The target is Ycf3 from Microcystis aeruginosa, a protein that helps assemble photosystem I; the sequence here may cover only one domain. The site is mostly helical, with tyrosines and aliphatic side chains set among polar and charged ones. The binder is a nanobody, numbered sequentially along its chain rather than by an antibody scheme. All structures and outcomes here come from computation, and none has been measured.

Target sequence: MAYLNRGVLYYHQQQEPDLALSDYNQAININPREAQAYANRGVLYYYRQEREKAIRDLRQAAELFRQQGDAFYEEIMKVLRELGAV

Starting nanobody: QVQLVESGGGLVQAGGSLRLSCAASGYTFSIFAMGWYRQAPGKERELVAGIQPFSSSTYYADSVKGRFTISRDNAKNTVYLQMNSLKPEDTAVYYCAAGLLGGRGETYWGQGTQVTVSS

Structure prediction before any mutation:
């Protein structure tokens, strides 16, 4: 959780996408079931034009949100459909 | 591409409230981080609030914490800024932004909405 929150700050406040990516990686390493970390990393990969990595992470986030009963599942599925990945 | 149209600005007395809306059109709204910037006369544009996609995670500038709330409604392609306890120092043009927030990389901007807070 702490690395996830700092990564969001790096993205918004400091304009440091490499530091944000590093923090999202660490959040996943600490908790491989942290759906939000995959979602955030997938979005960052999308902005960096790394489409396949973005889709991989967004799919993982969607599956974890689905298992957790989180409404963000449907929001990610809408994006995956728009990307042609479902 | 993405088009952003702000509304809800106006004149308000200090201590009052306003709610800004930003309607987005174009492709793939739900994947964008969204934010509100403001620019007062003679000052640089500053990020006021931001919200990540697929998340309740938000960012606020220290000057607005506890007074402003950002939210988004992906079904309506709209992001909101609820502004409470307004101060004359909040007077600025407020801009909706989408994408890589903080001024680096590709950012889509609205045309802005004026907020004026009188003493």
């Amino acid at each position: 959780m702490a690395y996830l929150n700092r990564g969001v700050l790096y993205y918004h406040q400091q304009q440091e996408p490499d530091l944000a990516l590093s923090d999202y990686n660490q959040a996943i390493n600490i908790n491989p079931r942290e759906a939000q970390a995959y979602a955030n990393r997938g979005v960052l990969y999308y902005y960096r034009q790394e489409r396949e990595k973005a889709i991989r992470d967004l799919r993982q986030a969607a599956e974890l949100f689905r298992q957790q009963g989180d409404a963000f599942y449907e929001e990610i599925m809408k994006v995956l459909r728009e990307l042609g990945a479902v | 591409q993405v088009q952003l149209v702000e509304s809800g600005g106006g004149l308000v007395q200090a201590g009052g409230s306003l709610r800004l809306s930003c309607a987005a059109s174009g492709y793939t709204f739900s994947i964008f981080a969204m934010g509100w910037y403001r620019q007062a006369p003679g000052k640089e544009r500053e990020l006021v609030a931001g919200i990540q996609p697929f998340s309740s995670s938000t960012y606020y500038a220290d000057s607005v914490k506890g007074r402003f709330t950002i939210s988004r409604d992906n079904a309506k392609n709209t992001v909101y800024l609820q502004m409470n306890s307004l101060k004359p120092e909040d007077t600025a043009v407020y801009y909706c932004a989408a994408g890589l927030l903080g001024g680096r990389g590709e950012t889509y901007w609205g045309q802005g909405t004026q907020v004026t807070v009188s003493s």

At the outset, the binder's CDR1 lies against target Tyr46, Tyr47 and Val79. In CDR2, Phe54 sits among target Ala39, Val43, Phe72, Glu75, Ile76 and Val79, while CDR3 covers target Tyr11, His12 and Gln15. Each variant is built on the running best and compared with it.

With Gly99 to Leu in CDR3, the variant's predicted grip on the target is looser than before. The glycine hydrogen-bonds through its backbone to target Tyr11, whereas the leucine variant has no reliable placement. The loop may have little room for a side chain here. The starting design stays.

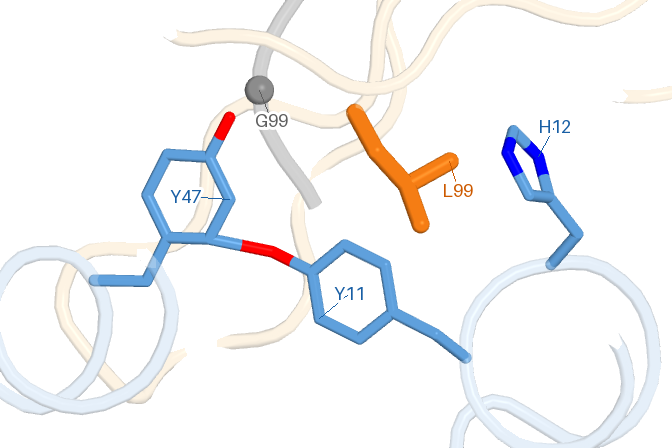
Gly99 to Leu near target Tyr11, His12 and Tyr47, with the old side chain in gray, the new one in orange and target residues in blue. The close-ups each come from a single predicted structure, whose polar contacts are dashed; a bond that most other predictions lack is treated as absent in the text.

Following Ser30 to Gly in CDR1, the complex shows improved predicted binding. The serine only grazes target Glu75 and Val79, the glycine grazes just Val79, and binder Phe54 loses contact with target Phe72. These contacts don't explain the gain, though glycine may let the loop settle more comfortably. This becomes the running best.

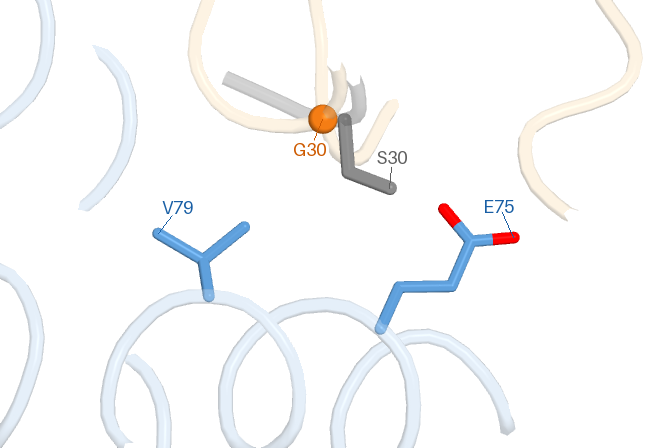
Ser30 to Gly beside target Glu75 and Val79.

The binder with Gly99 to Ala and Glu106 to Arg, both in CDR3, is expected to bind less avidly than the running best. Gly99 now only brushes target Tyr47, while alanine rests against target Tyr11 and forms a backbone hydrogen bond to it. Arg106 skims Tyr47, where the glutamate had no steady contact. Binder Pro53 and Leu101 also gain backbone hydrogen bonds, to target Gln36 and Tyr11 respectively. The added contacts leave the loss unexplained, and both mutations are dropped.

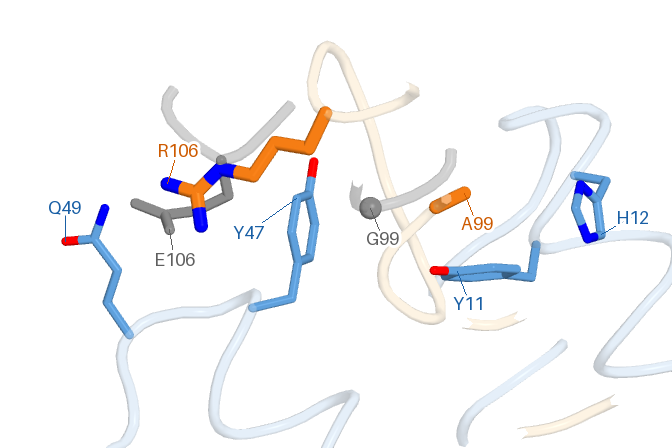
Gly99 to Ala and Glu106 to Arg, with target Tyr11, His12, Tyr47 and Gln49.

The computed outcome for Ser55 to Tyr in CDR2 is a loss. The tyrosine presses against target Gln36 and Phe72, which the serine hardly reaches, but binder Phe54 loses its backbone hydrogen bond to Gln36. The ring probably gains its contacts by disturbing its neighbor, so Ser55 stays.

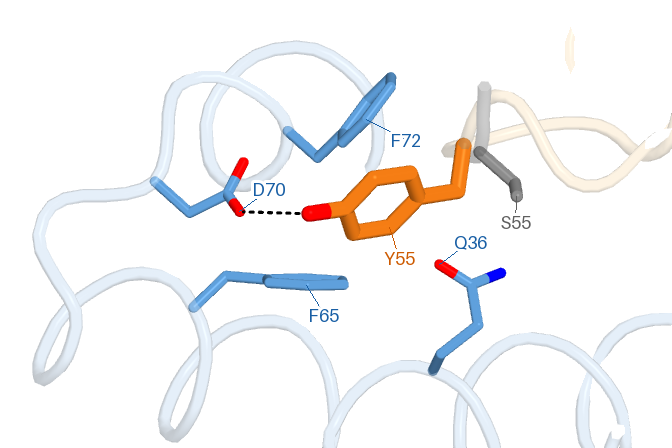
Ser55 to Tyr among target Gln36, Phe65, Asp70 and Phe72.

With Pro53 to Arg in CDR2 and Thr107 to Ile in CDR3, the modelled grip is looser than before. Arginine trades the proline's contact with target Val43 for a salt bridge to target Glu75, and the pose shifts. Binder Phe32 picks up Val43, but binder Ile31 leaves target Tyr46 and Val79, and the bond from binder Phe54 to target Gln36 disappears. Position 107 makes no steady contact either way. The salt bridge seems a poor exchange for the lost packing, and the pair is discarded.

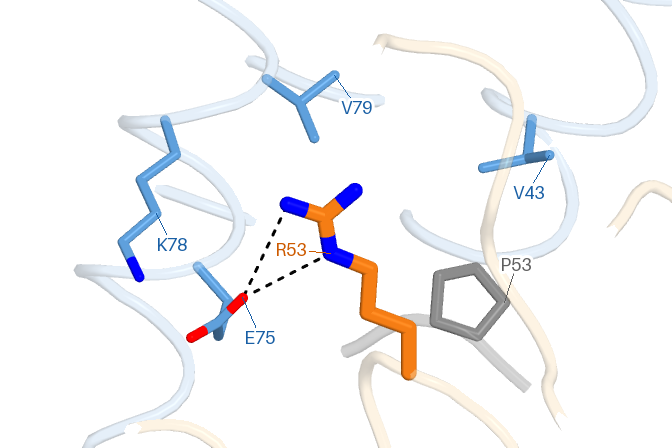
Pro53 to Arg, with target Val43, Glu75, Lys78 and Val79.

Following Gly30 to Leu and Phe54 to Ile, the complex shows severely impaired predicted binding. Gly30 was barely in contact, but Phe54 was nestled among target Ala39, Val43, Leu58, Glu75, Ile76 and Val79, and the variant has no dependable pose. A branched side chain may fill that pocket poorly, though Leu30 could also be responsible. Neither is kept.

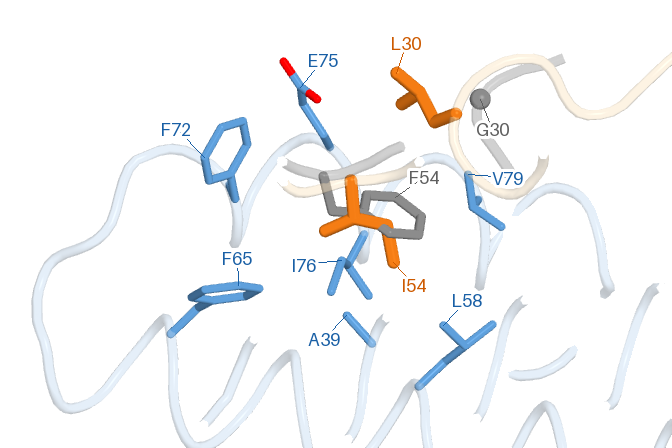
Phe54 to Ile and Gly30 to Leu, laid onto the earlier pose, near target Ala39, Leu58, Phe72, Ile76 and Val79.

The binder with Ser55 to Gly, Ala98 to Ser, Gly99 to Asp and Glu106 to Ile is predicted to bind far less avidly. Ser55 and Gly99 touched the target only lightly, and the other two had no steady contact, yet the variant cannot be placed with confidence. Another side chain at 99 is a plausible culprit, but the effects can't be separated. The running best stands.

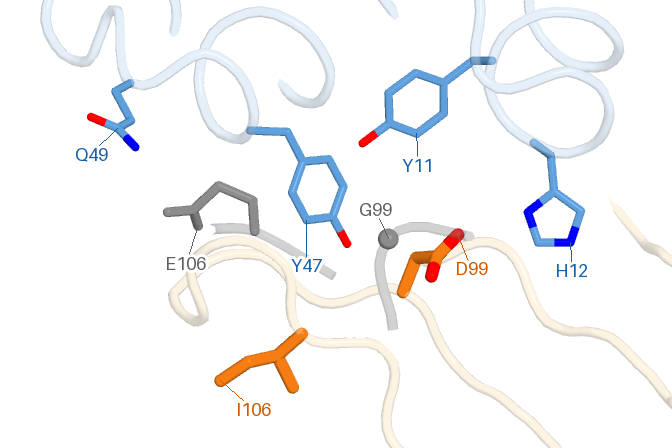
Gly99 to Asp and Glu106 to Ile, with target Tyr11, His12, Tyr47 and Gln49.

The computed outcome for Phe54 to Asn is a large loss. The ring's broad contact with the target helices gives way to a complex with no trustworthy pose. Since this mutation comes alone, it shows that position 54 matters: a small polar amide presumably cannot replace a large hydrophobic ring in this pocket. Phe54 stays.

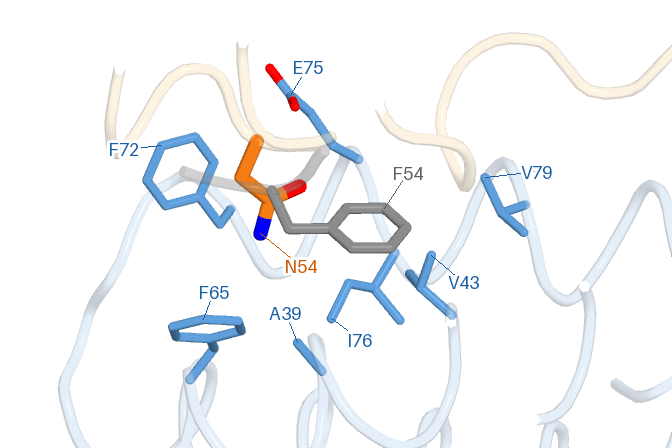
Phe54 to Asn, laid onto the earlier pose, among target Ala39, Val43, Phe72, Ile76 and Val79.

With Leu101 to Asp and Thr107 to Val in CDR3, the predicted grip is about as tight as before. Leucine leans on target Tyr11 and makes a backbone hydrogen bond to target Gln15, while aspartate merely brushes Gln15. Position 107 again has no steady contact. The leucine's interactions appear dispensable, but the running best is unchanged.

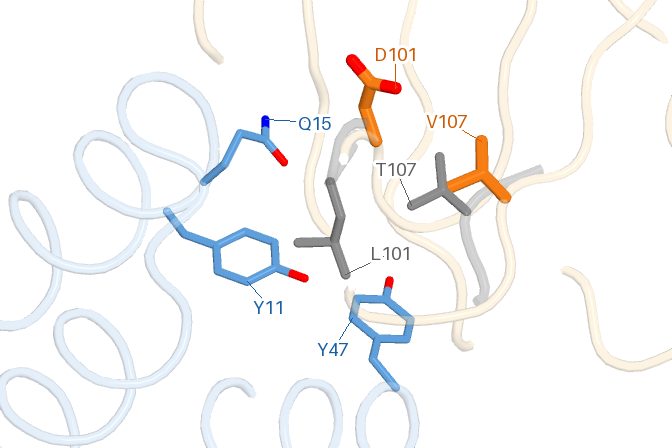
Leu101 to Asp and Thr107 to Val, with target Tyr11, Gln15 and Tyr47.

Following Phe32 to Tyr and Ala33 to Glu in CDR1, the complex shows improved predicted binding. Tyr32 keeps the contact with target Tyr47 and extends it to target Tyr46. Position 33 exchanges packing against target Tyr11 for a backbone hydrogen bond to Tyr47. A tyrosine may suit this partly polar aromatic patch, although neither mutation can take the credit alone. Both are carried forward.

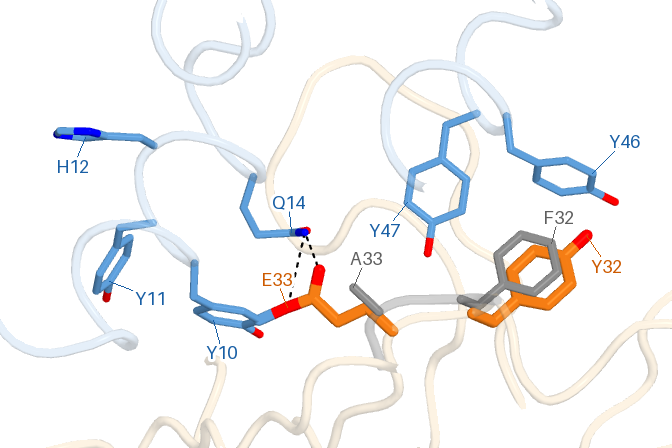
Ala33 to Glu and Phe32 to Tyr, with target Tyr11, His12, Tyr46 and Tyr47.

The binder with Pro53 to Gly, Ser55 to Pro, Leu100 to Phe and Gly102 to Leu is expected to bind much less avidly. Pro53 had rested on target Val43 and Leu100 on target Tyr47, with the other two only at the fringe, and now no convincing pose emerges. Moving prolines and glycines could reshape both CDR2 and CDR3. The whole set is dropped.

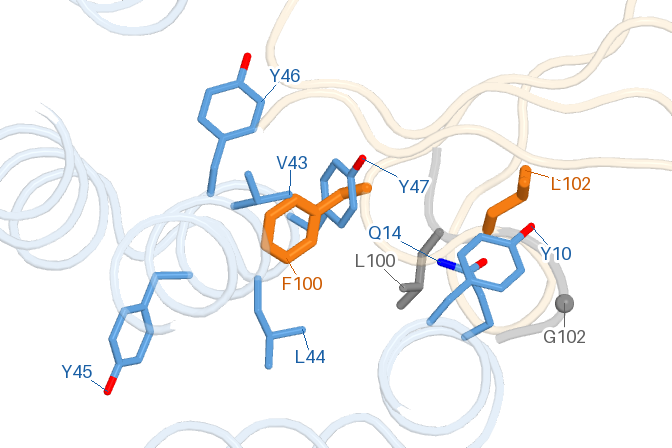
Leu100 to Phe and Gly102 to Leu, laid onto the earlier pose, near target Tyr10, Gln14, Tyr46 and Tyr47.

The computed outcome for Phe54 to His and Leu100 to Tyr is a heavy loss. The originals occupied the target's hydrophobic pocket and touched its Tyr47, respectively, and the variant's placement is uncertain. Histidine is aromatic but smaller and more polar, which may be a poor match for the pocket, though Tyr100 may share the blame. Neither goes forward.

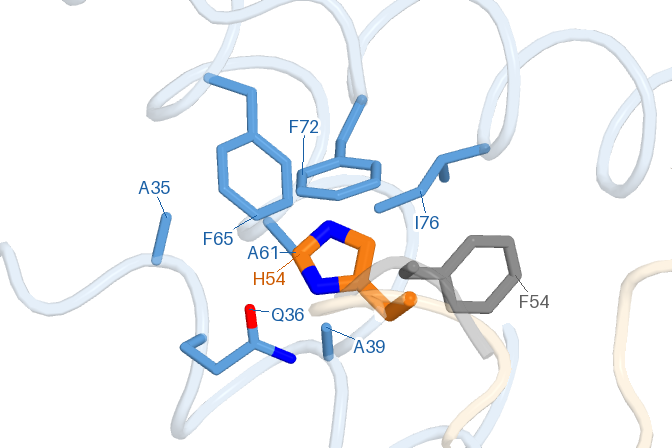
Phe54 to His, laid onto the earlier pose, among target Gln36, Ala39, Phe65, Phe72 and Ile76.

With Gln52 to Arg in CDR2, the predicted grip is far looser than before. The glutamine has no steady contact in the running best, yet arginine leaves the binder without a reliable pose. Lost contacts can't account for that; perhaps a long, charged side chain doesn't fit so near the interface. Gln52 stays.

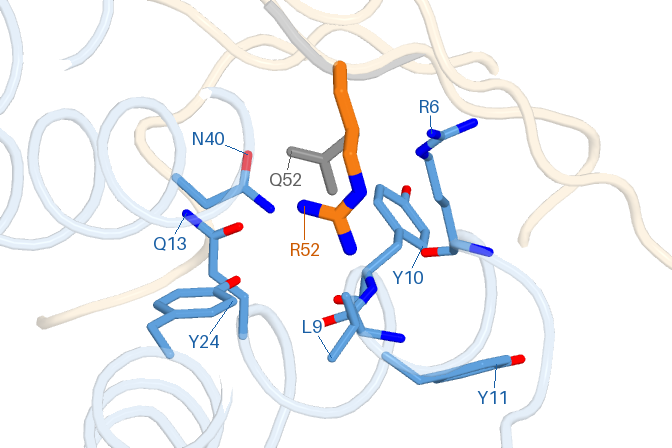
Gln52 to Arg, laid onto the earlier pose, near target Arg6, Tyr10, Tyr11, Tyr24 and Asn40.

Following Tyr27 to Arg in CDR1 and Ser56 to Pro in CDR2, the complex shows improved predicted binding. Tyr27 had no steady partner, whereas arginine hydrogen-bonds to the backbone of target Glu82. Binder Thr28 also gains a hydrogen bond to target Tyr46 and a backbone one to Glu82. Proline sits against target Phe72, which serine only grazed. The pair seems to secure the edges of the site, and both are kept.

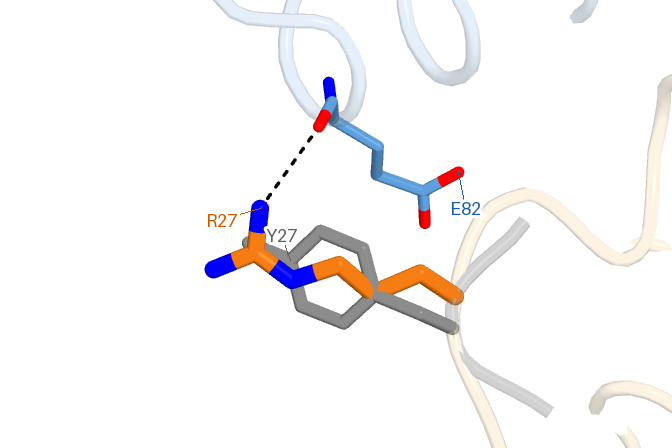
Tyr27 to Arg beside target Glu82.

The binder with Leu101 to Glu, Gly103 to Ser, Arg104 to Val and Glu106 to Lys, all in CDR3, is predicted to bind more avidly. Val104 settles among target Tyr11, Pro17, Tyr47 and Arg48, where arginine only skimmed Gln14 and Pro17. Ser103 meets Tyr11, and binder Glu33 now hydrogen-bonds to target His12. Position 101 gives up a backbone bond to target Gln14, and 106 still has no steady contact. Binder Tyr32, Gln52 and Leu100 lose contact with target Tyr46, Tyr10 and Tyr47, respectively. The compact, hydrophobic valine looks the likeliest contributor, but it isn't tested alone. All four are carried forward.

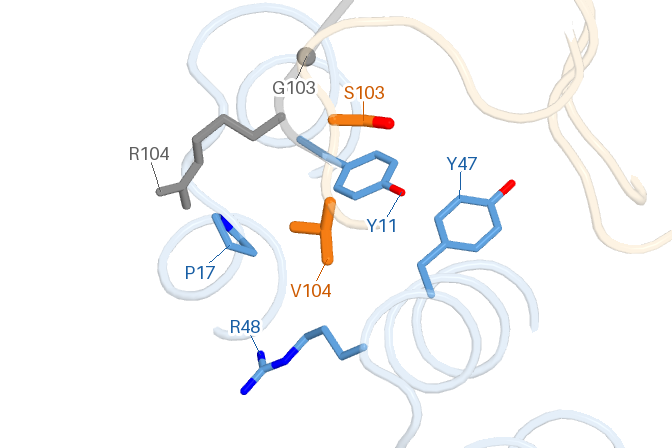
Arg104 to Val and Gly103 to Ser, with the old binder laid onto the new pose, near target Tyr11, Pro17, Tyr47 and Arg48.

The computed outcome for Tyr32 to Leu and Pro56 to Met is a large loss. Firm contacts with target Tyr47 and Phe72, respectively, both become glancing. Binder Asn77 also loses its hydrogen bond to target Lys78, and binder Val104 comes away from target Tyr11. The rigid rings may hold the interface in a way that flexible chains cannot, and Tyr32 and Pro56 stay.

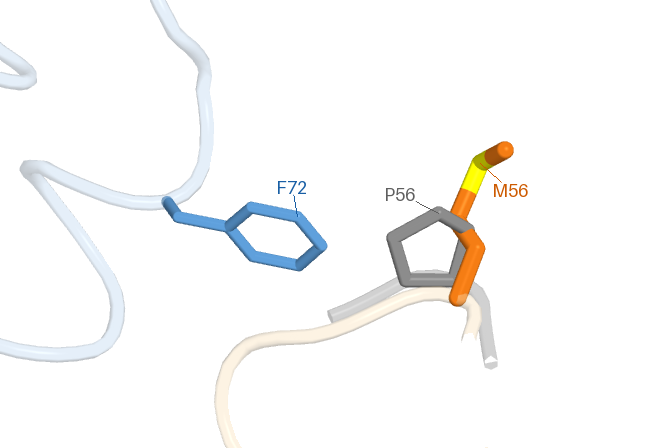
Pro56 to Met beside target Phe72.

With Tyr32 to His and Phe54 to Leu, the modelled grip is looser than before. Histidine keeps the contact with target Tyr47. Leucine retains the backbone bond to target Gln36 and contact with Glu75 and Ile76, but no longer reaches Ala39, Val43 or Val79. An underfilled pocket is the likely cause, though His32 may contribute. Both are dropped.

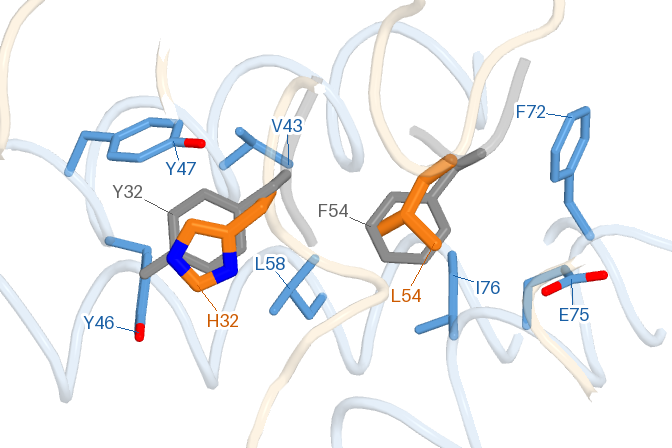
Phe54 to Leu and Tyr32 to His, with target Val43, Tyr47, Phe72, Glu75 and Ile76.

The best design overall carries Tyr27 to Arg, Ser30 to Gly, Phe32 to Tyr, Ala33 to Glu, Ser56 to Pro, Leu101 to Glu, Gly103 to Ser, Arg104 to Val and Glu106 to Lys. It is predicted to bind far better than the start, with a confidently modelled interface.

Final sequence: QVQLVESGGGLVQAGGSLRLSCAASGRTFGIYEMGWYRQAPGKERELVAGIQPFSPSTYYADSVKGRFTISRDNAKNTVYLQMNSLKPEDTAVYYCAAGLEGSVGKTYWGQGTQVTVSS

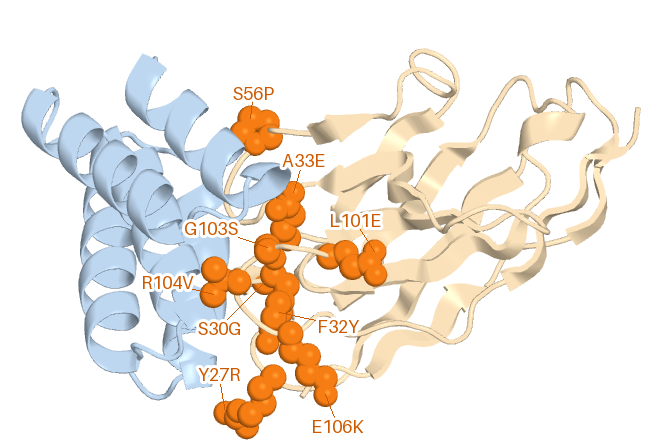
The final complex, with the target in pale blue, the binder in pale orange and side chains that differ from the start as orange spheres.

The predictions favor a large hydrophobic ring at binder position 54, with phenylalanine filling the pocket around target Ala39, Val43, Ile76 and Val79 and its backbone bonded to Gln36. Prolines at 53 and 56 support it against target Val43 and Phe72. Around target Tyr46 and Tyr47, the favored binder has Ile31, an aromatic at 32 and a compact hydrophobe at 104. Polar groups secure the rim: binder Arg27 and Thr28 at target Glu82, Glu33 at target His12, and framework Asn74 and Asn77 at target Glu75 and Lys78. Several of these preferences rest on mutations made together.

The predictions argue against smaller or polar residues at 54, arginine at 52, bulk at 55 and replacing the glycine at 99. They also give no reason to chase a new salt bridge or extra contacts at the expense of the packing and backbone bonds already in place.